Target, a predicted Hyphomicrobiales lipoprotein with a conserved Yx(FWY)xxD motif: MLRMNALAVLMVAIAGLSSAEAKTVEPVKIVKTQNGRVLADPKGMTLYTFDKDHMGRSECTLLCAAVWPPLMATKGQKPSDAWTLVKRANGSMQWAYKGRPLYTYRVDMKPGDISGEGVEGEWHIAKP

Starting binder, a 64-residue minibinder: NDEDDEEALLLFEEALEKLEKEKKATKNPKYKRKIRKKMKRLKMVQEKVKEKLAMEKKKKKKKQ

The two are predicted to dock like this:
């Protein structure tokens, strides 16, 4: 009797911990800017897409990624239909929305800045 | 954050040094113009990041 009750309590605790670690995949906010509503990172910094990227593949590496930091997935985040993960050459995982990898722009100084729109004609604000 | 921005500045400086060497080595005028444009854009990004770090340092001093 006592031994079976102790095992049941332990199994419930283990199951509860495992279930609690799953996370939603929506790693962004929607924020208002002078160019309308945009996708932004958790700190409110505007997100961008790059025209040279392929669906589900980032072409912005090394120096490009230093100028345009990829929106990285954190441990425990899982993809969904619209939100997928792109594996970078260094093994890190980048968020993509509707197949388009997402980036911030290092020149943006505060939430709501949109300095990256139209850069080189290849960088565009990510819209919902 | 400040640490990520400082790491980016090191990469920008290294990239500018490599681009300067490549600019001097090439005889193709179209390619040389492409390098000059890339260097100009990278220098602008570098200056903006330095401004961001300086402003963040000022904000920290005012809070003290």
């Amino acid at each position: 009797m006592l031994r079976m009750n102790a095992l049941a309590v332990l199994m419930v605790a283990i199951a509860g911990l495992s279930s609690a670690e799953a996370k939603t995949v929506e790693p962004v906010k929607i924020v208002k800017t002078q160019n309308g509503r945009v996708l932004a990172d958790p700190k409110g910094m505007t997100l961008y897409t790059f025209d040279k990227d392929h669906m589900g593949r980032s072409e912005c590496t090394l120096l490009c990624a230093a100028v345009w930091p990829p929106l990285m997935a954190t441990k425990g985040q899982k993809p969904s239909d619209a939100w997928t993960l792109v594996k970078r050459a260094n093994g890190s995982m980048q968020w993509a929305y509707k197949g388009r990898p997402l980036y911030t722009y290092r020149v943006d100084m505060k939430p709501g800045d949109i300095s990256g729109e139209g850069v080189e004609g290849e960088w565009h604000i990510a819209k919902p | 954050n400040d640490e990520d921005d400082e790491e980016a500045l090191l990469l920008f400086e290294e990239a500018l040094e490599k681009l300067e060497k490549e600019k001097k080595a090439t005889k193709n005028p179209k390619y040389k113009r492409k390098i000059r444009k890339k260097m100009k854009r990278l220098k602008m990004v570098q200056e903006k990041v330095k401004e961001k770090l300086a402003m963040e340092k000022k904000k920290k001093k005012k809070k003290q």

The target site has a hydrophobic helical patch (Leu63, Ala66 and Val67) alongside loop residues: Leu62, Tyr105 through Met109, Val119 and Glu120. The binder meets it with two helices, and its starting design is the first running best. All structures and binding effects here are computed, and none has been measured.

True or false: p.Leu11Ile would cost the binder some of its binding to the target.

Prediction: False; it gains binding. Leu11, in the binder's first helix, only grazes target Leu63 and Ala66, whereas Ile11 rests against both. Isoleucine is the same size as leucine but branches nearer the backbone, which probably puts its hydrophobic bulk where the patch can reach it. This variant becomes the running best.

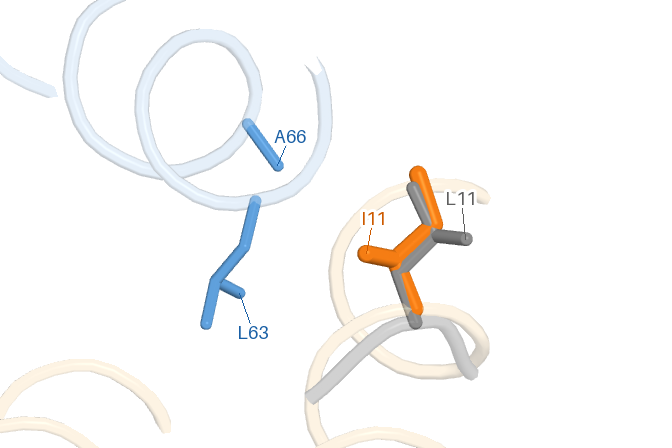
The p.Leu11Ile swap beside target Leu63 and Ala66, with the old side chain in gray, the new one in orange and target residues in blue. In every panel, a dashed line is a polar contact in that particular model; the discussion ignores those that don't recur across predictions.

Is p.Lys63Ala likely to hurt the interaction with the target?

Prediction: No, the interaction probably stays the same. Binder position 63 lies at the far end of the second helix, where neither lysine nor alanine keeps contact with the target. The swap is not carried forward.

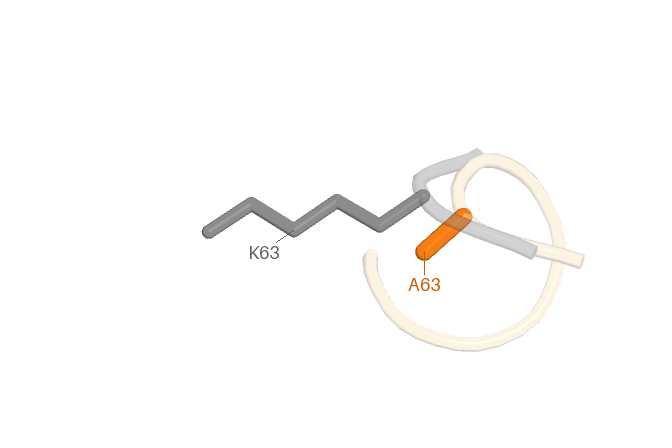
The binder's p.Lys63Ala swap, with no target residue close enough to draw.

If p.Phe12Trp went into the binder, would the complex be more or less stable?

Prediction: Much less stable. Phe12, in the first helix, lies against target Leu63, Ala66, Val67 and Arg106. Trp12 keeps the others but loses Leu63, and binder Met44 also comes away from target Val107. The larger ring may be too bulky here, disturbing how both helices sit. The running best keeps Phe12.

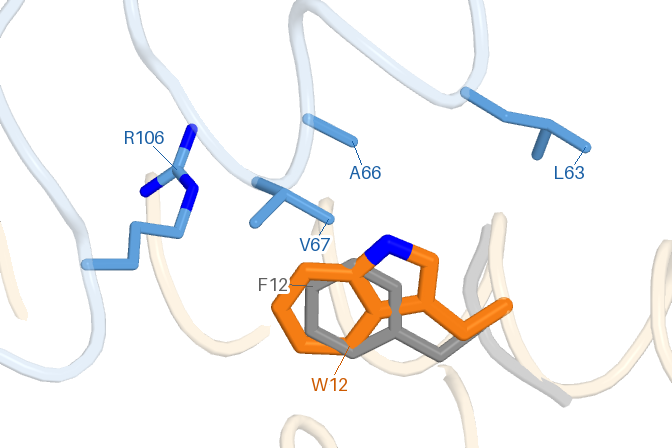
The p.Phe12Trp swap with target Leu63, Ala66, Val67 and Arg106.

Is binding preserved, improved or reduced following p.Glu7Asn + p.Arg41Trp + p.Lys62Ala?

Prediction: Preserved. Binder positions 7 and 62 have no lasting target contact before or after. In the second helix, Arg41 gives up its packing and salt bridge with target Glu120, while Trp41 leans on target Val67 and Val119. Hydrophobic contact may make up for the lost charge pair. None of these swaps is kept.

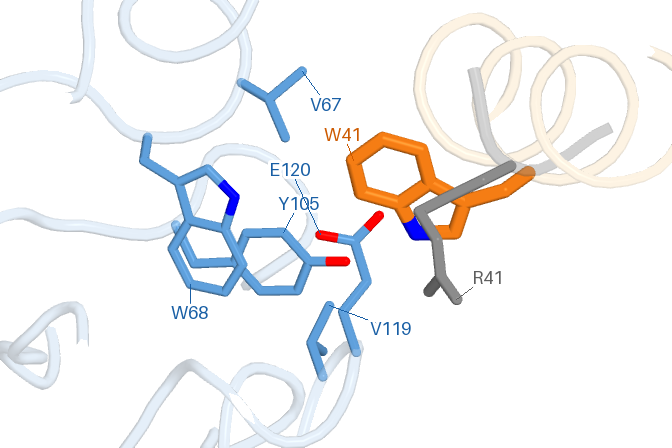
The p.Arg41Trp swap with target Val67, Trp68, Tyr105, Val119 and Glu120.

How would binding shift if the binder took on p.Phe12Ile?

Prediction: It would probably not shift. The ring's broad contact with the target shrinks to a light touch of Ile12 on Leu63. Binder Ala8 gains contact with target Ala66, while binder Asp4 loses its backbone hydrogen bond to target Arg106. These changes may offset one another, and the aromatic ring appears dispensable. The running best is unchanged.

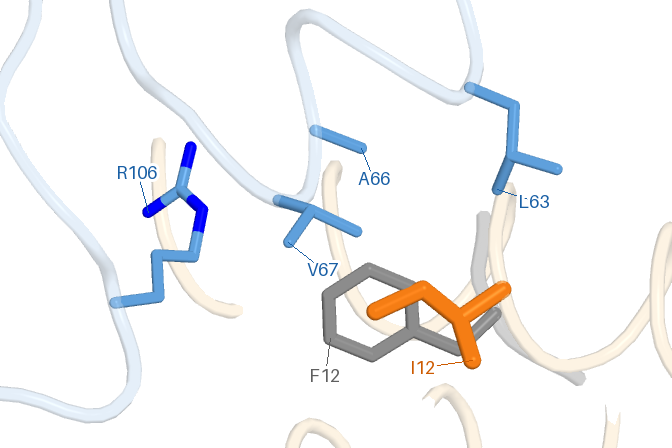
The p.Phe12Ile swap with target Leu63, Ala66, Val67 and Arg106.

True or false: p.Ala8Lys + p.Phe12Gly + p.Lys48Ile would cost the binder some of its binding.

Prediction: True, and the loss is large. In the running best, Ala8 sits against target Arg106, Phe12 covers the hydrophobic patch, and Lys48 of the second helix lies on target Val107. The variant cannot be placed reliably, so its contacts are unknown. Lysine next to Arg106 could bring crowding and charge repulsion, and glycine removes packing and favors helices poorly, but no single swap can be blamed. All are discarded.

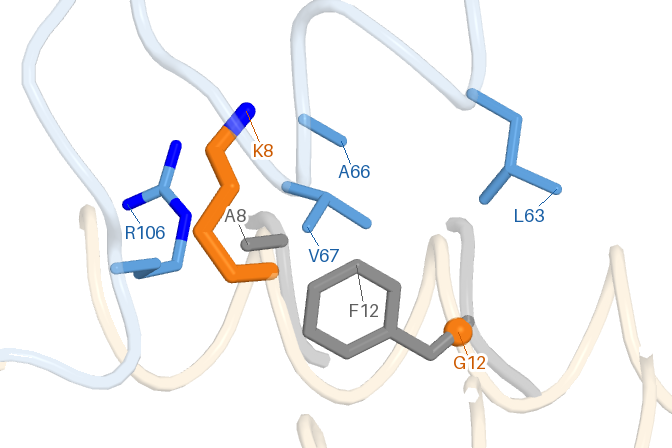
The p.Ala8Lys and p.Phe12Gly swaps laid onto the earlier design's pose, with target Leu63, Ala66, Val67 and Arg106.

Would you expect p.Phe12Ile + p.Asn28Ser + p.Val49Thr to hurt the interaction?

Prediction: No, it should actually help. Ile12 only brushes target Leu63 and Ala66, and Thr49, in the second helix, touches target Arg106 more lightly than valine does. Position 28, in the binder's loop, has no steady contact either way.

The new contacts arise elsewhere: binder Ala8 with target Ala66, binder Val45 with target Arg106, and binder Lys48 with target Met109. The helices may be settling differently against the site. Since p.Phe12Ile alone is predicted to be neutral, the gain seems to need one or both of the other swaps. This variant becomes the running best, with all three carried forward.

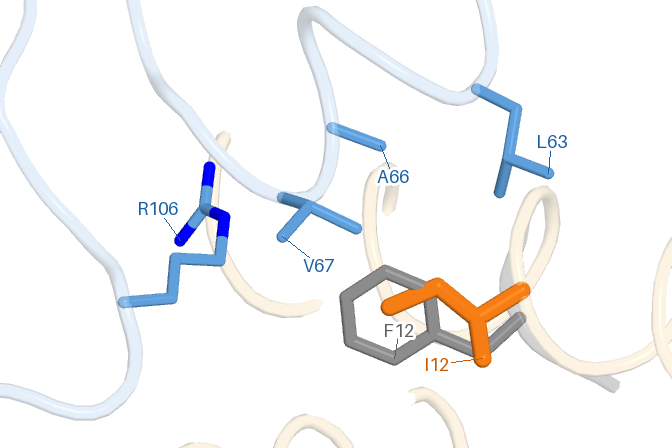
The p.Phe12Ile swap in this variant, with target Leu63, Ala66, Val67 and Arg106.

With p.Ala54Arg in the binder, would the complex be more or less stable?

Prediction: About equally stable. Ala54, in the second helix, does not engage the target, and even the long, charged arginine finds no steady partner there. Ala54 stays.

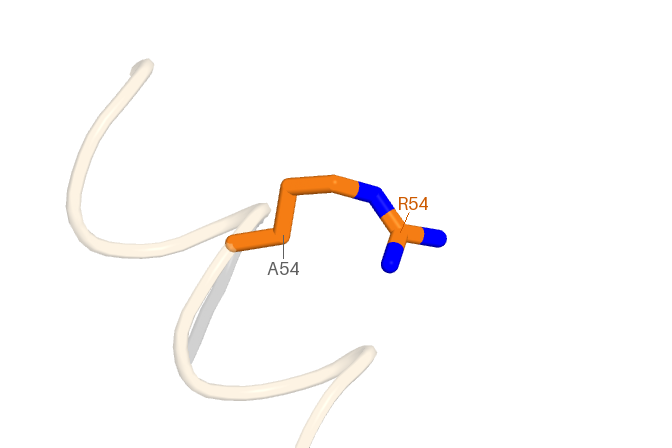
The p.Ala54Arg swap, with no target residue near enough to show.

Does p.Ala8Trp + p.Ile12Phe + p.Thr49Gln preserve, improve or reduce binding?

Prediction: It reduces binding sharply, leaving no dependable placement on the target. Beforehand, Ala8 nestles against target Ala66 and Arg106, while Ile12 skims the hydrophobic patch and Thr49 skims Arg106. Earlier designs accommodate Phe12, so suspicion falls on tryptophan crowding the space that alanine fills, although Gln49 or the combination could be responsible. The running best stands.

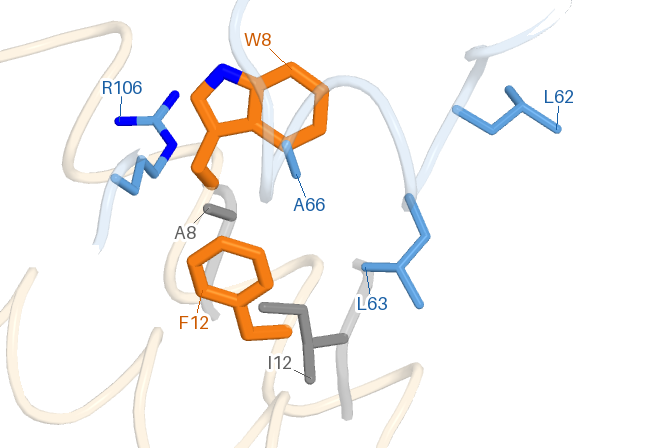
The p.Ala8Trp and p.Ile12Phe swaps with target Leu62, Leu63, Ala66 and Arg106.

What shift in binding would p.Arg41Trp bring on its own?

Prediction: Probably none. Arg41 lies against target Val119 and Glu120 and forms a salt bridge with the latter. Trp41 loses that bridge but still touches both residues, reaches target Val67 and Trp68, and hydrogen-bonds to target Tyr105. This part of the site offers both charged and hydrophobic partners, which may explain why either side chain serves. The wider contact brings no predicted advantage, and Arg41 stays.

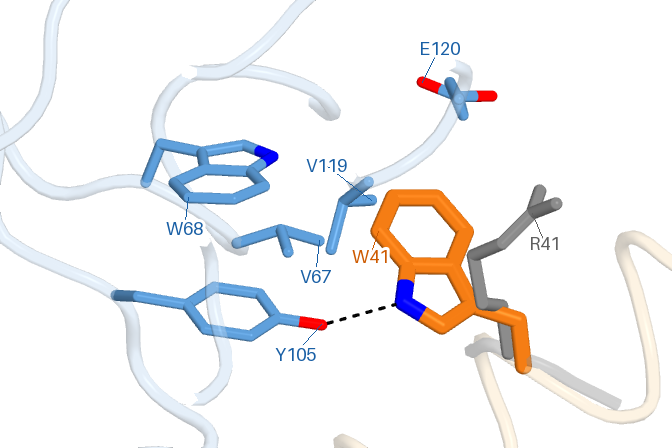
The p.Arg41Trp swap among target Val67, Trp68, Tyr105, Val119 and Glu120.

True or false: the binder would lose some binding with p.Asp2Thr + p.Asp4Glu + p.Lys57Arg.

Prediction: False; binding is retained. Binder positions 2 and 57 make no steady target contact with either residue. Glu4, near the start of the first helix, keeps the backbone hydrogen bond that Asp4 makes to target Arg106, plausibly because such a bond depends little on side-chain length. Binder Ala8 slips off target Ala66 at no evident cost. These swaps are not adopted.

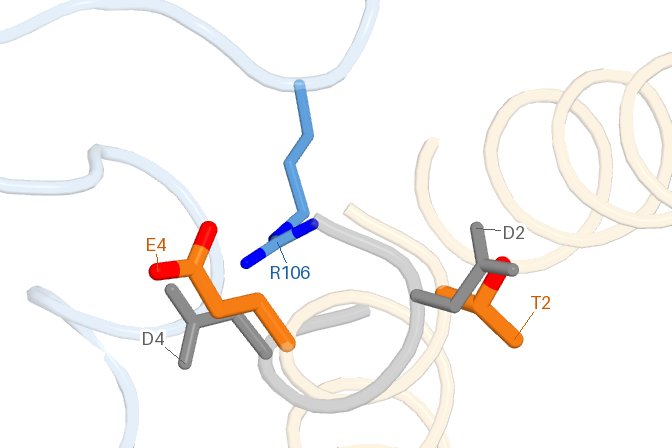
The p.Asp4Glu and p.Asp2Thr swaps, with target Arg106.

Is p.Lys63Ala likely to harm the interaction when made in the current running best?

Prediction: No, it probably stays the same. As before, this end of the binder's second helix has no regular contact with the target, so removing a positive charge there seems to matter little. Lys63 remains.

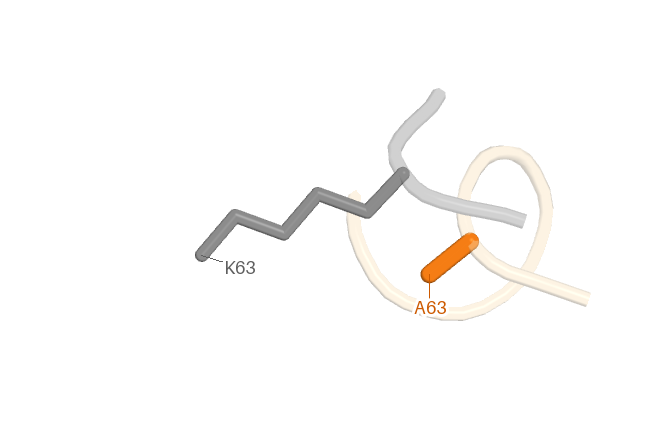
The p.Lys63Ala swap in the binder, with no target residue within drawing distance.

If the binder carried p.Lys57Arg alone, would the complex be more or less stable?

Prediction: About equally stable. The swap keeps a positive charge late in the second helix, and neither side chain holds on to the target. The running best keeps Lys57.

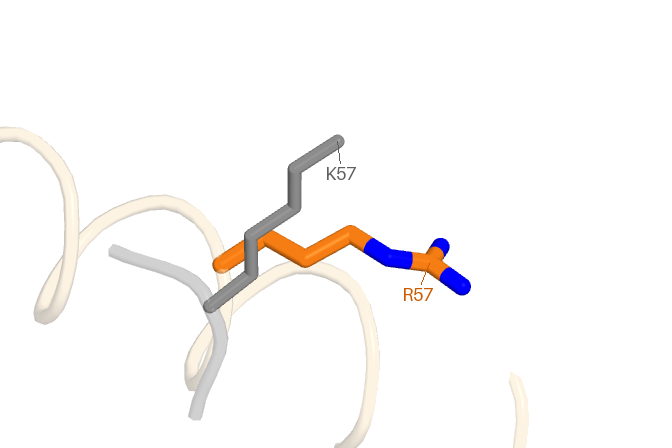
The p.Lys57Arg swap, with no target residue close enough to appear.

Is binding preserved, improved or reduced after p.Val45Leu + p.Glu51Arg + p.Lys52Glu?

Prediction: Greatly reduced. All three swaps fall on the contact face of the second helix. In the running best, Val45 fits against target Val67 and Arg106, and Glu51 and Lys52 both rest on target Met109. Lys52 also hydrogen-bonds to the backbone of target Arg106 and Asp108.

The variant has no trustworthy bound arrangement to inspect. Glutamate cannot donate hydrogen bonds to backbone carbonyls as lysine can, and it may be repelled by Asp108. The longer Leu45 or the charge reversal at position 51 could also contribute. None is carried forward.

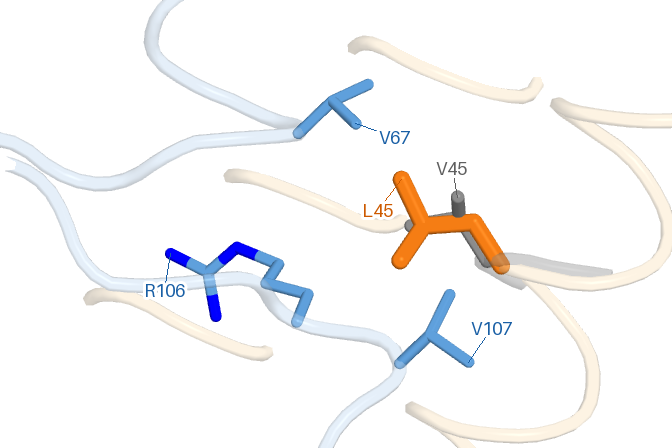
The p.Val45Leu swap laid onto the earlier design's pose, with target Val67, Arg106 and Val107.

How would binding move if the binder took on just p.Asp4Glu?

Prediction: It would probably not move. This time the backbone hydrogen bond to target Arg106 disappears, and Glu4 makes only glancing contact with that residue. Glu4 variants fare alike with and without the bond, which suggests that it contributes little. Asp4 stays.

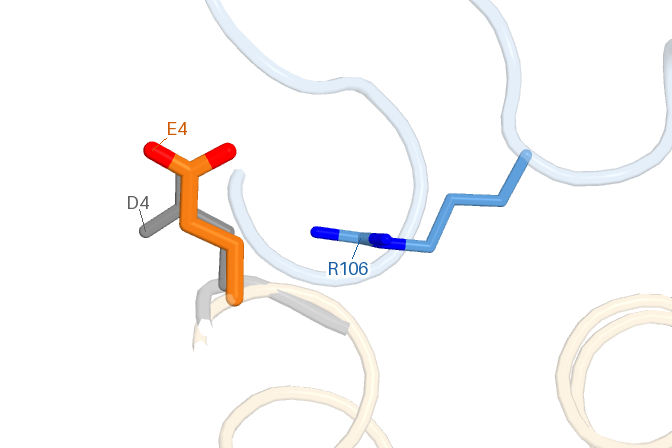
The p.Asp4Glu swap beside target Arg106.

True or false: p.Ala8Pro + p.Ile11Val + p.Lys38Gly would cost the binder some of its binding.

Prediction: True, a great deal is lost, and the variant's position on the target is uncertain. In the running best, Ala8 contacts target Ala66 and Arg106, Ile11 contacts target Leu63 and Ala66, and Lys38 of the second helix just reaches Leu63. Proline could distort the first helix, glycine could loosen the second, and valine offers the patch less surface. Their effects cannot be separated, and the variant is set aside.

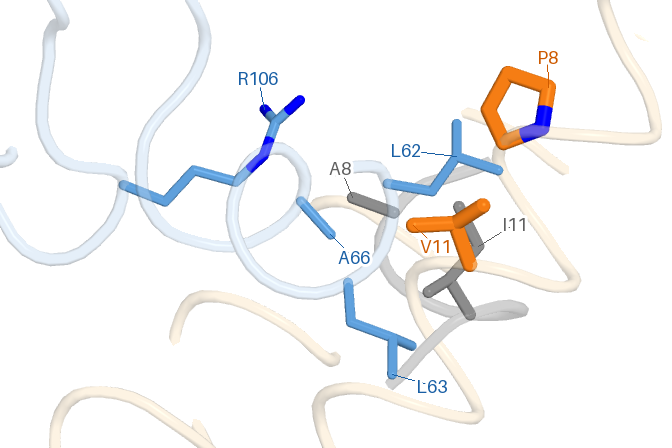
The p.Ile11Val and p.Ala8Pro swaps with target Leu62, Leu63, Ala66 and Arg106.

Could p.Lys21Val hurt the interaction with the target?

Prediction: Probably not; it should stay the same. Position 21 lies farther along the binder's first helix, where neither the charged lysine nor the hydrophobic valine finds a lasting target partner. The swap is not kept.

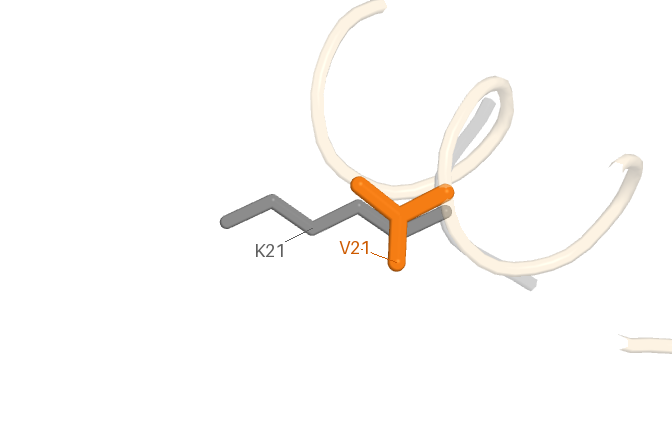
The p.Lys21Val swap, with no target residue near enough to draw.

If p.Ile12Val went into the binder, would the complex be more or less stable?

Prediction: About equally stable. Ile12 grazes target Leu63 and Ala66, and the shorter Val12 grazes only Leu63. With so little contact to begin with, trimming a carbon apparently costs little. The running best keeps Ile12.

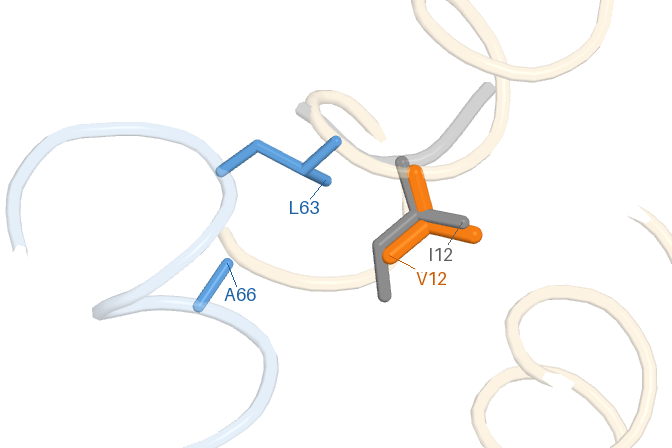
The p.Ile12Val swap with target Leu63 and Ala66.

The overall best design carries p.Leu11Ile + p.Phe12Ile + p.Asn28Ser + p.Val49Thr. It is predicted to bind better than the starting design, and its interface is modelled with confidence.

Final binder: NDEDDEEALLIIEEALEKLEKEKKATKSPKYKRKIRKKMKRLKMVQEKTKEKLAMEKKKKKKKQ

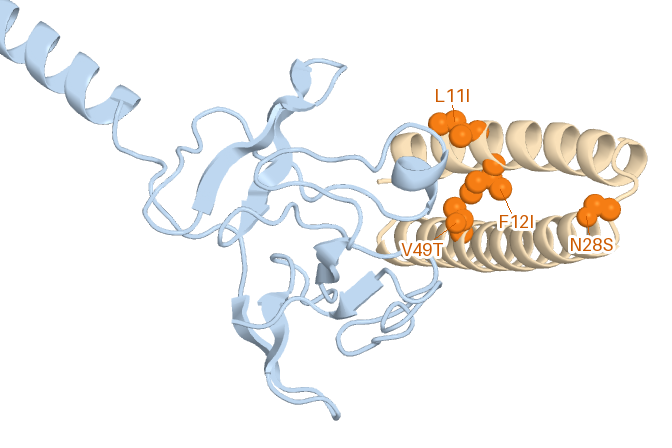
The whole final complex, with the target in pale blue, the binder in pale orange and the side chains that differ from the start as orange spheres.

Against this target, the predictions favor compact hydrophobic side chains over its Leu63, Ala66 and Val67 patch. Binder Ala8, Ile11, Ala15, Leu42 and Val45 supply them, and isoleucine in place of leucine at position 11 is the one swap that improves predicted binding by itself. Position 12 accepts phenylalanine, isoleucine or valine. Ser28 and Thr49 are favored together with Ile12, though their separate roles are unknown.

Along the target's loops, the favored design combines polar tips with nonpolar packing. Binder Asp5 forms a salt bridge with target Arg106, and binder Lys52 hydrogen-bonds to the backbone of Arg106 and Asp108. Binder Met44, Lys48, Glu51 and Lys52 cover target Val107 and Met109 between them. Near target Val119 and Glu120, position 41 does equally well in the models with arginine or tryptophan.

The predictions argue most directly against tryptophan at binder position 12. They also counsel caution over bulk, charge or proline at position 8, glycine in the helices, and charge reversals at positions 51 and 52, although those warnings rest on combined swaps. The swaps tried at binder positions 2, 7, 21, 54, 57, 62 and 63, away from the contact surface, leave predicted binding about where it is.